Antibody variants against a DUF4268 domain-containing protein

The target is a DUF4268 domain-containing protein from Mammaliicoccus.

Target sequence (residues written without a prefix): MTSNQKKIYSVFARLFEEFKVSDQRCWLEIDRNKNGIAINFTHWHDSYESNNKWIAIYENHPESFERLKNHMVEVMRGKALIKKGL

Starting antibody Fv (heavy chain H: and light chain L:, each numbered sequentially): VH: QVQLQQSGPRLVRPSQTLSLTCAISGDSINKRHVNWSWIRQSPSRGLEWLGRTEYFFEFYNDYAVSVKSRITVNPDTSRNQFTLQLNSVTPEDTALYYCARKTSTSAFNEELKEYWGQGTLVTVSS VL: QSALTQPASVSGSPGQSITISCTGTSSDVKNLNAVSWYQQHPDKAPKVLLYEVSERPSGVSSRFSGSKSGNTASLTISGLQAEDQADYHCSSRARGGTIVFGGGTKLTVL

Structure prediction before any mutation:
């Protein structure tokens, strides 16, 4: 298990704790594919033109883990919407 | 390049079912973060969104309240198309019908993309 | 009668700026949750100019801009050109995840 894999599993564990208590309509997924481990998050809200928006965290981009995790936590707490430029 | 090609009858009698097909090329109907919709346009009511289907592990549909009791949108993955079925039509359902493809956006600067079919004028008349 | 109200027509001269309004009149759309603007030339399907109030897809001129204040959204066209003569429609997300359109505005370029 690589260092990045240990970190992304820790990120997912933290996101799952928020998911368990969230009242938001969302999907939280972890997948293993040919490119490695990814976390996928989809949020449904009437403010999105296309009904939903999404974020992904990829194991080969560890520099983004904390920023994207923190934003997903805020979305699951109902304090933010997904937006460009994270 | 994504293209939407519409087909279906141009004349439907009152009380019958209006059925239209939207065939997709350059994309797959069972693609996540994309929704497929029907919109109609008439002189008296302007543009009206009718409903959509969206794929995540399975297809999920949303319909306009005004037609919810009469409408079905049917995705067909084997033919890469989706259909509109509107039951019990009246002359008030006479309109130019469009299908459309719309993407959801992500945090990574992906933009909304929206493509419309060519339109099918349907007349409901005896 | 549409839940989003637009003026029936507006006009302007080449080079001028014009603004088209879109006002939510029912509780389902009063917040203007996600406003889009469409341009429609005769005998053609609508084309998206703006979404989520002010976001502009690639390929759409920066002469088109959008804003919102209270229950009114606005499309502004600067540097008006002859090809801007078209119908303009707004849309909004409504309560329950549906979409509603305004009645449309005919823009005439004099």

All structures and changes in binding here come from computation, not experiment.

1. Q: H:T105 pairs its backbone with target W54, and L:E55 forms a salt bridge with K84. What do H:T105N and L:E55D do? A: Predicted affinity falls, so the starting design remains the parent. The variant has no reliable pose, leaving the cause unclear.

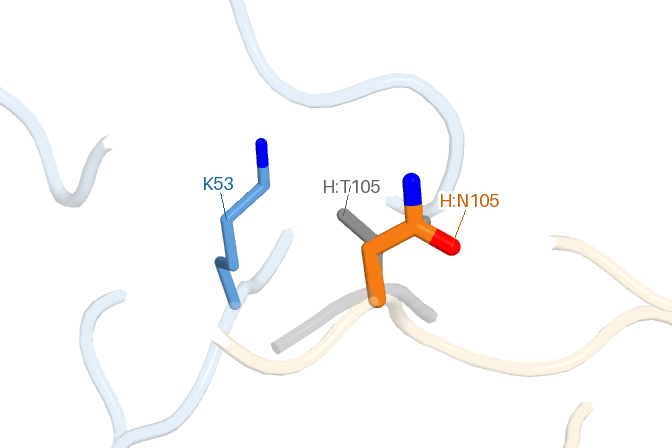
H:T105N beside K53, with the old side chain gray, the new one orange and target residues blue. Throughout, dashed lines are the polar contacts of just the one model drawn; some don't hold up in repeat predictions, and the text doesn't count them.

2. Q: H:F108 rests on L68, while L:E52 touches E49, hydrogen-bonds to its backbone and forms a salt bridge with K53. How do H:F108L and L:E52W fare? A: They are computed to be strongly unfavorable. The new contacts are uncertain, but tryptophan cannot keep the salt bridge, which may contribute.

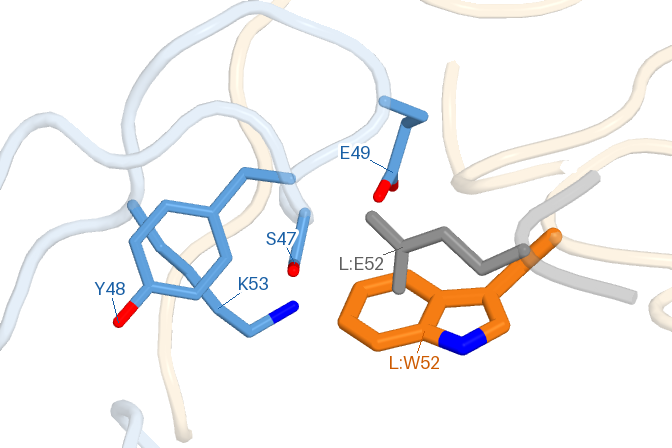
L:E52W with target S47, Y48, E49 and K53.

3. Q: H:S106 lies against W54, and L:S36 hydrogen-bonds to E49. What follows from H:S106L and L:S36R? A: Predicted affinity falls sharply. No dependable pose emerges, though either larger side chain might crowd a site suited to serine.

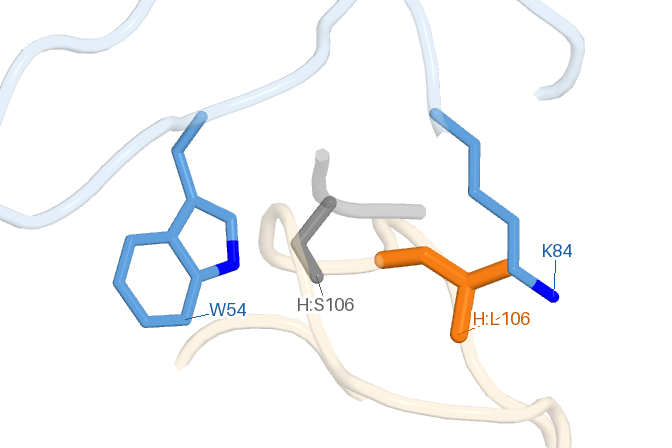
H:S106L with target W54 and K84.

4. Q: H:R32 forms a salt bridge with E29, and H:F108 contacts L68. What about H:R32T with H:F108P? A: The variant is far inferior by the score. Its placement is uncertain, but threonine removes a charge and proline may distort the CDR-H3 loop.

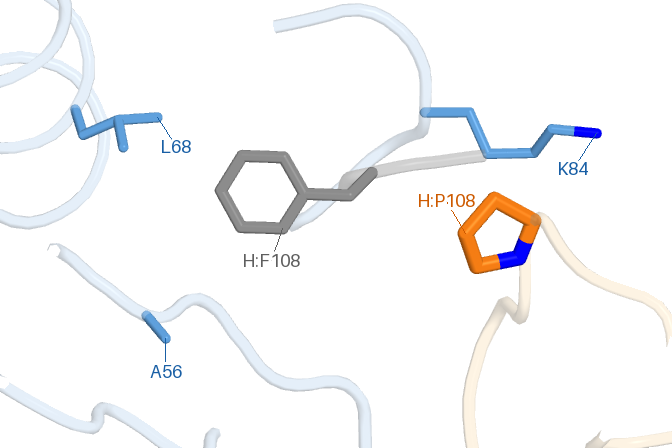
H:F108P laid onto the parent's pose, with target A56, L68 and K84.

5. Q: H:F57 touches W27 and E29, while H:K102 touches S50 and pairs with the charge of E49. How do H:F57V and H:K102N compare? A: They are predicted to weaken binding. Without a trustworthy pose, losing the charge beside E49 is only a plausible cause.

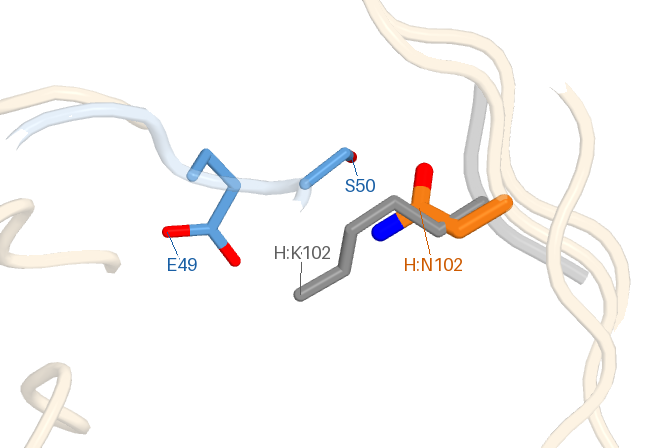
H:K102N with target E49 and S50.

6. Q: H:F57 lies against W27 and E29, and L:N33 against D46. What happens with H:F57G and L:N33K? A: Predicted affinity rises, and this variant becomes the parent. H:G57 only grazes W27, while L:K33 keeps the D46 contact. H:R32 gains contact with W27 and H:E110 with W54, though H:K102 loses its packing against E49. The ring appears dispensable, and lysine may suit the acidic D46.

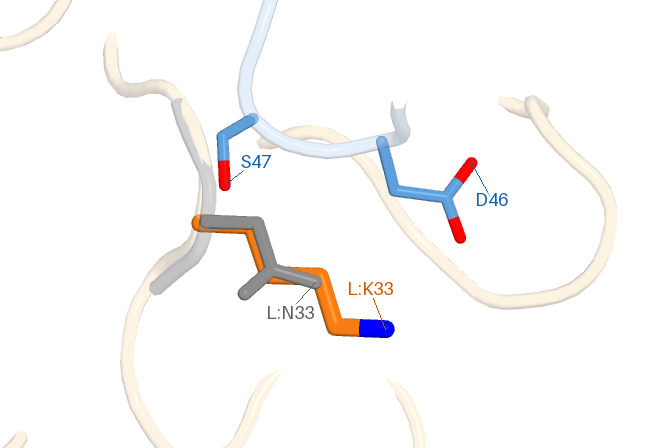
L:N33K with target D46 and S47.

7. Q: H:R32 touches W27 and forms a salt bridge with E29, while L:I99 has no lasting target contact. What do H:R32K and L:I99V do? A: They are computed to be favorable and are carried forward. H:K32 keeps the salt bridge without the W27 contact, L:V99 remains unengaged, and H:E54 gains a hydrogen bond to W44. A subtle repositioning of the loops may be responsible.

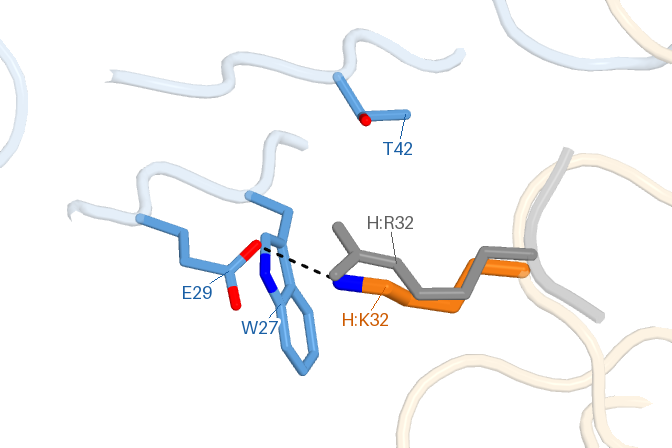
H:R32K with target W27, E29 and T42.

8. Q: L:A34 touches E49. L:R93 also touches E49, forms a salt bridge with D46, and hydrogen-bonds to N51 and the Y48 backbone. How do L:A34V and L:R93N fare? A: They are predicted to strengthen binding, giving a new parent. L:V34 spans S47, Y48 and E49, and L:N93 hydrogen-bonds to the D46 and Y48 backbones. H:R52 now bonds to N51 and H:T105 to K53, while some contacts with E49 and S50 disappear. A closer fit to this target loop may outweigh the lost salt bridge.

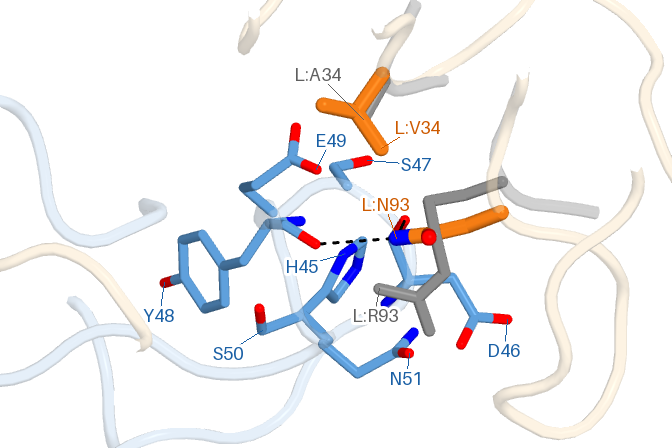
L:R93N and L:A34V with the target stretch from H45 to N51.

9. Q: H:N35 brushes S50, and H:F56 sits against W27, T42 and W44. What follows from H:N35T and H:F56L? A: Predicted affinity falls steeply. H:T35 makes no stable contact, H:L56 misses T42, and H:K102 packs less against E49. Leucine probably covers this tryptophan-rich strand surface less well than a flat ring, although the replacements are not tested separately.

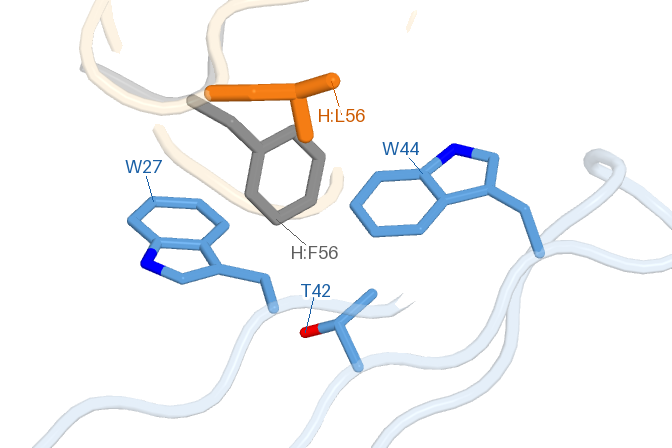
H:F56L with target W27, T42 and W44.

10. Q: H:E114 has no persistent target contact, and L:R95 just reaches D46. What about H:E114I with L:R95D? A: Predicted affinity is essentially unchanged, and the parent stays. H:I114 remains unengaged, L:D95 puts a like charge near D46, and L:K33 loses S47. Both positions may be peripheral, or their effects may cancel.

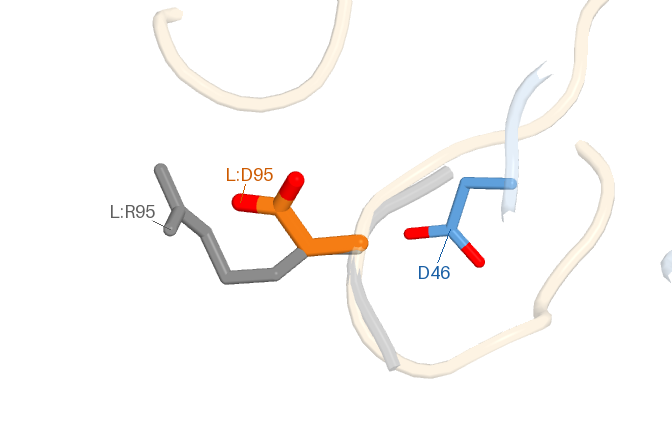
L:R95D with target D46.

11. Q: H:T105 and H:A107 both pair with the W54 backbone. The former also hydrogen-bonds to K53, while the latter pairs with the G85 backbone and touches L86. How do H:T105M and H:A107L compare? A: The variant is inferior by the score. H:M105 reaches E49, and H:L107 meets I55 and I82 through K84. The W54 pairing survives, but the K53 and G85 bonds go, as does packing by H:F108 and H:E110. The added bulk probably displaces part of CDR-H3.

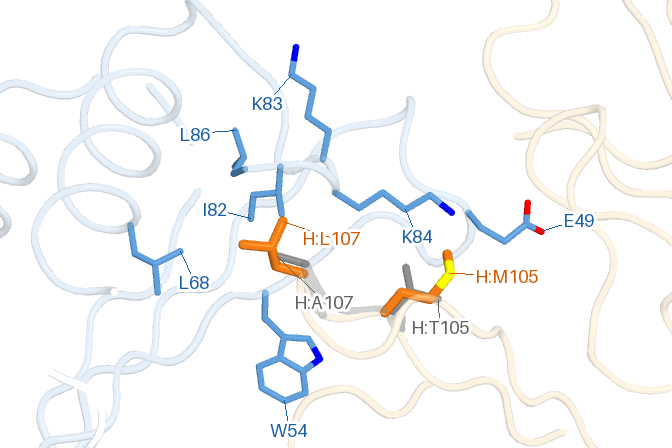
H:A107L and H:T105M with target residues including E49, W54, I82 and L86.

12. Q: H:H33 touches T42 and W54, while L:E52 contacts E49 and forms a salt bridge with K53. What do H:H33M and L:E52W do? A: They are predicted to weaken binding greatly. H:M33 retains only W54, and L:W52 only a backbone hydrogen bond with E49. Trial 2 shares L:E52W, which casts suspicion on the lost acid without isolating it.

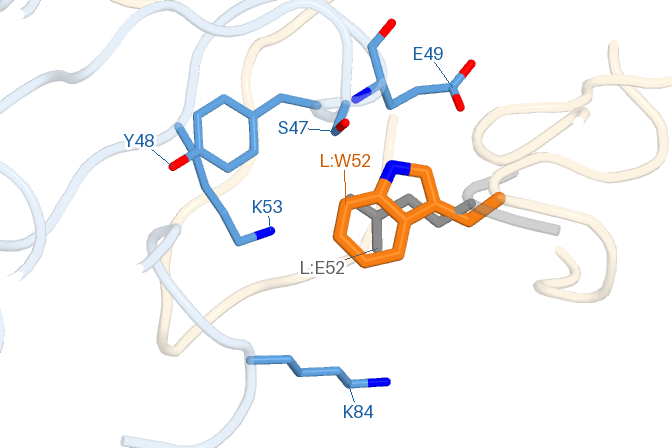
L:E52W with target S47, Y48, E49, K53 and K84.

13. Q: L:S36 hydrogen-bonds to E49, and framework residue L:Y51 leans on the same glutamate. What happens with L:S36Y and L:Y51W? A: The pair is computed to be highly unfavorable. Both new rings touch E49, but the serine's hydrogen bond and the H:K102 salt bridge vanish. Bulk seems to deprive E49 of polar partners, and new K84 contacts elsewhere do not compensate.

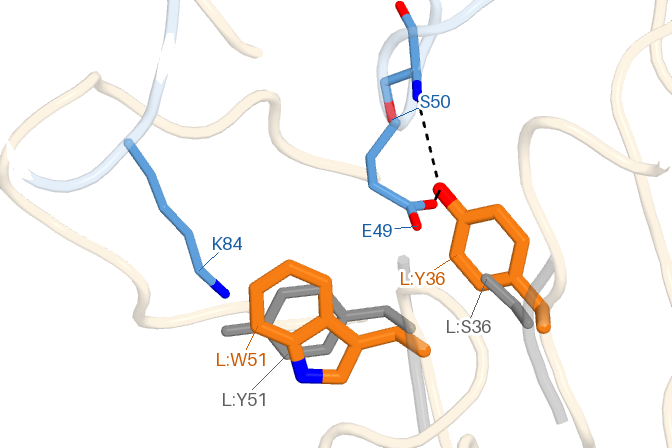
L:S36Y and L:Y51W with target E49, S50 and K84.

14. Q: H:S104 touches and hydrogen-bonds to N52, and H:S106 rests on W54. How do H:S104T and H:S106T fare? A: Predicted affinity falls. Those contacts persist and H:T106 adds a bond to the W54 backbone, but H:T103 loses its backbone bond with S50, H:H33 loses T42, and H:E110 loses W54. The extra methyl groups may nudge a closely fitted loop out of place.

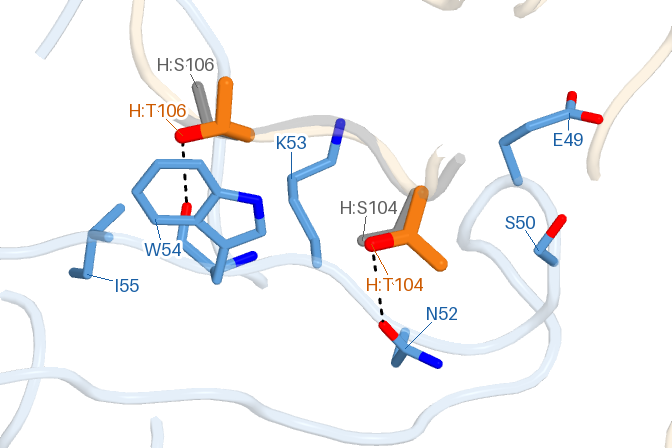
H:S104T and H:S106T with target residues including S50, N52, K53 and W54.

15. Q: H:K102 forms a salt bridge with E49, while H:A107 touches L86 and pairs with the W54 and G85 backbones. What follows from H:K102R and H:A107G? A: By the score, this variant is inferior. H:R102 keeps the bridge and adds a hydrogen bond to S50, and H:G107 extends the backbone pairing to L86. The contacts do not explain the result, though glycine's flexibility could carry a cost.

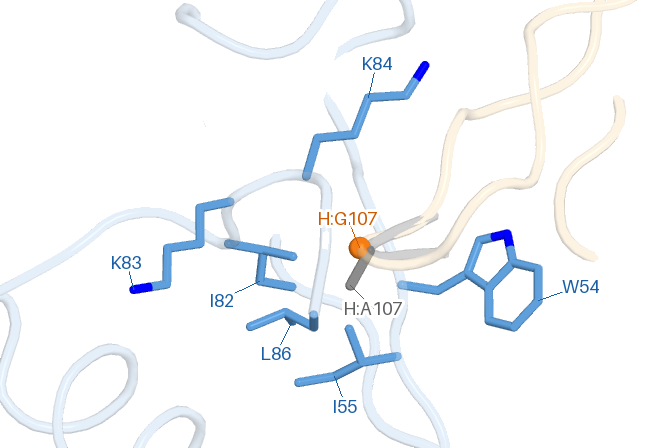
H:A107G with target W54, I55, I82, K83, K84 and L86.

16. Q: H:S104 hydrogen-bonds to N52, and H:T105 to K53 and the W54 backbone. What about H:S104A with H:T105I? A: These replacements are computed to be unfavorable. The new side chains touch N52 and K53 without hydrogen-bonding to them, while the backbone pairing holds. This suggests that one or both hydroxyl groups matter.

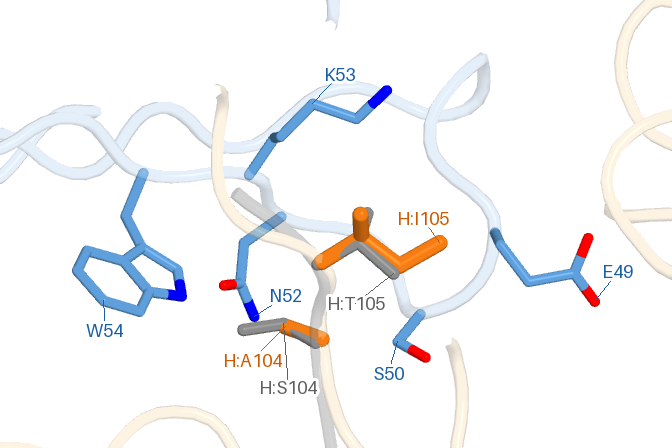
H:T105I and H:S104A with target E49, S50, N52, K53 and W54.

17. Q: In the parent, H:K32 touches W27 and forms a salt bridge with E29, while L:R95 grazes D46. What do H:K32F and L:R95Y do? A: They are predicted to weaken binding. H:F32 keeps only W27, L:Y95 still grazes D46, and other light-chain contacts with D46, S47 and E49 are lost. The missing charge beside E29 is a likely contributor, consistent with trial 4.

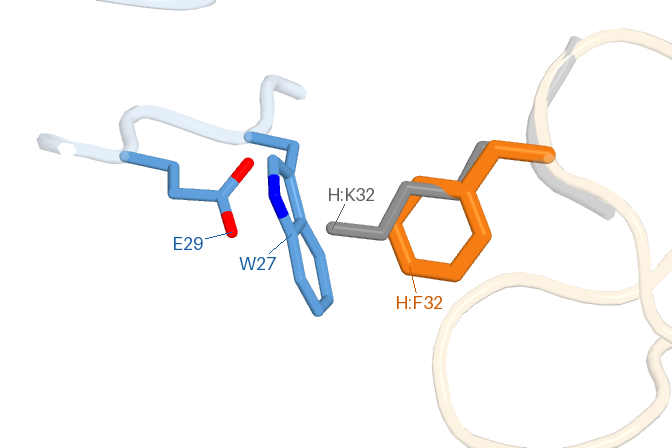
H:K32F with target W27 and E29.

The best design is the parent from trial 8, far superior to the start by the score and modelled with a confident interface. It carries H:R32K, H:F57G, L:N33K, L:A34V, L:R93N and L:I99V.

Its sequence: VH: QVQLQQSGPRLVRPSQTLSLTCAISGDSINKKHVNWSWIRQSPSRGLEWLGRTEYFGEFYNDYAVSVKSRITVNPDTSRNQFTLQLNSVTPEDTALYYCARKTSTSAFNEELKEYWGQGTLVTVSS VL: QSALTQPASVSGSPGQSITISCTGTSSDVKNLKVVSWYQQHPDKAPKVLLYEVSERPSGVSSRFSGSKSGNTASLTISGLQAEDQADYHCSSNARGGTVVFGGGTKLTVL

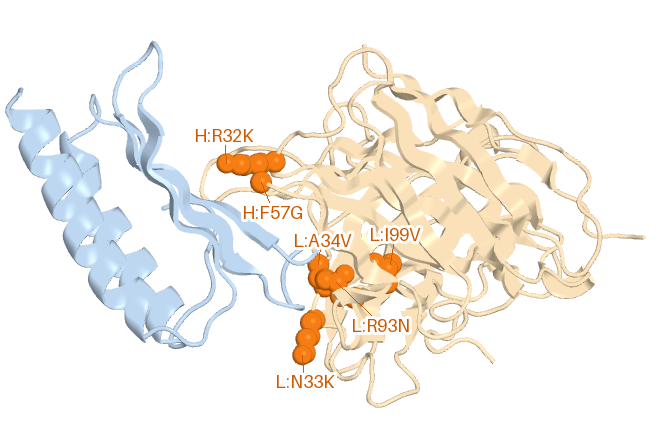
The whole final complex, with the target pale blue, the binder pale orange and side chains that differ from the start as orange spheres.

What does this target want from a binder? Because the replacements come in pairs, preferences at single positions are inferences. The predictions favor a CDR-H3 that pairs its backbone with the target strand at W54 through H:T105 and H:A107. Small side chains suit this stretch: serines at H:104 and H:106, threonine at H:105 to bond with K53, and alanine at H:107. Beside them, H:F108 covers I55 and A56.

They also favor complementary charges, with H:K32 at E29, H:K102 at E49, L:E52 at K53 and L:E55 at K84. The small hydrogen-bond donor L:S36 suits E49, and the aromatic H:F56 suits the patch formed by W27, T42 and W44. Along the loop from D46 to E49, the preferred combination is lysine at L:33, a compact hydrophobic valine at L:34 and a backbone-binding asparagine at L:93.

The predictions argue against crowding E49, removing those charge partners, shrinking the ring at H:56, or changing the size and flexibility of the CDR-H3 residues that line the strand. Extra contacts alone do not reliably raise predicted affinity.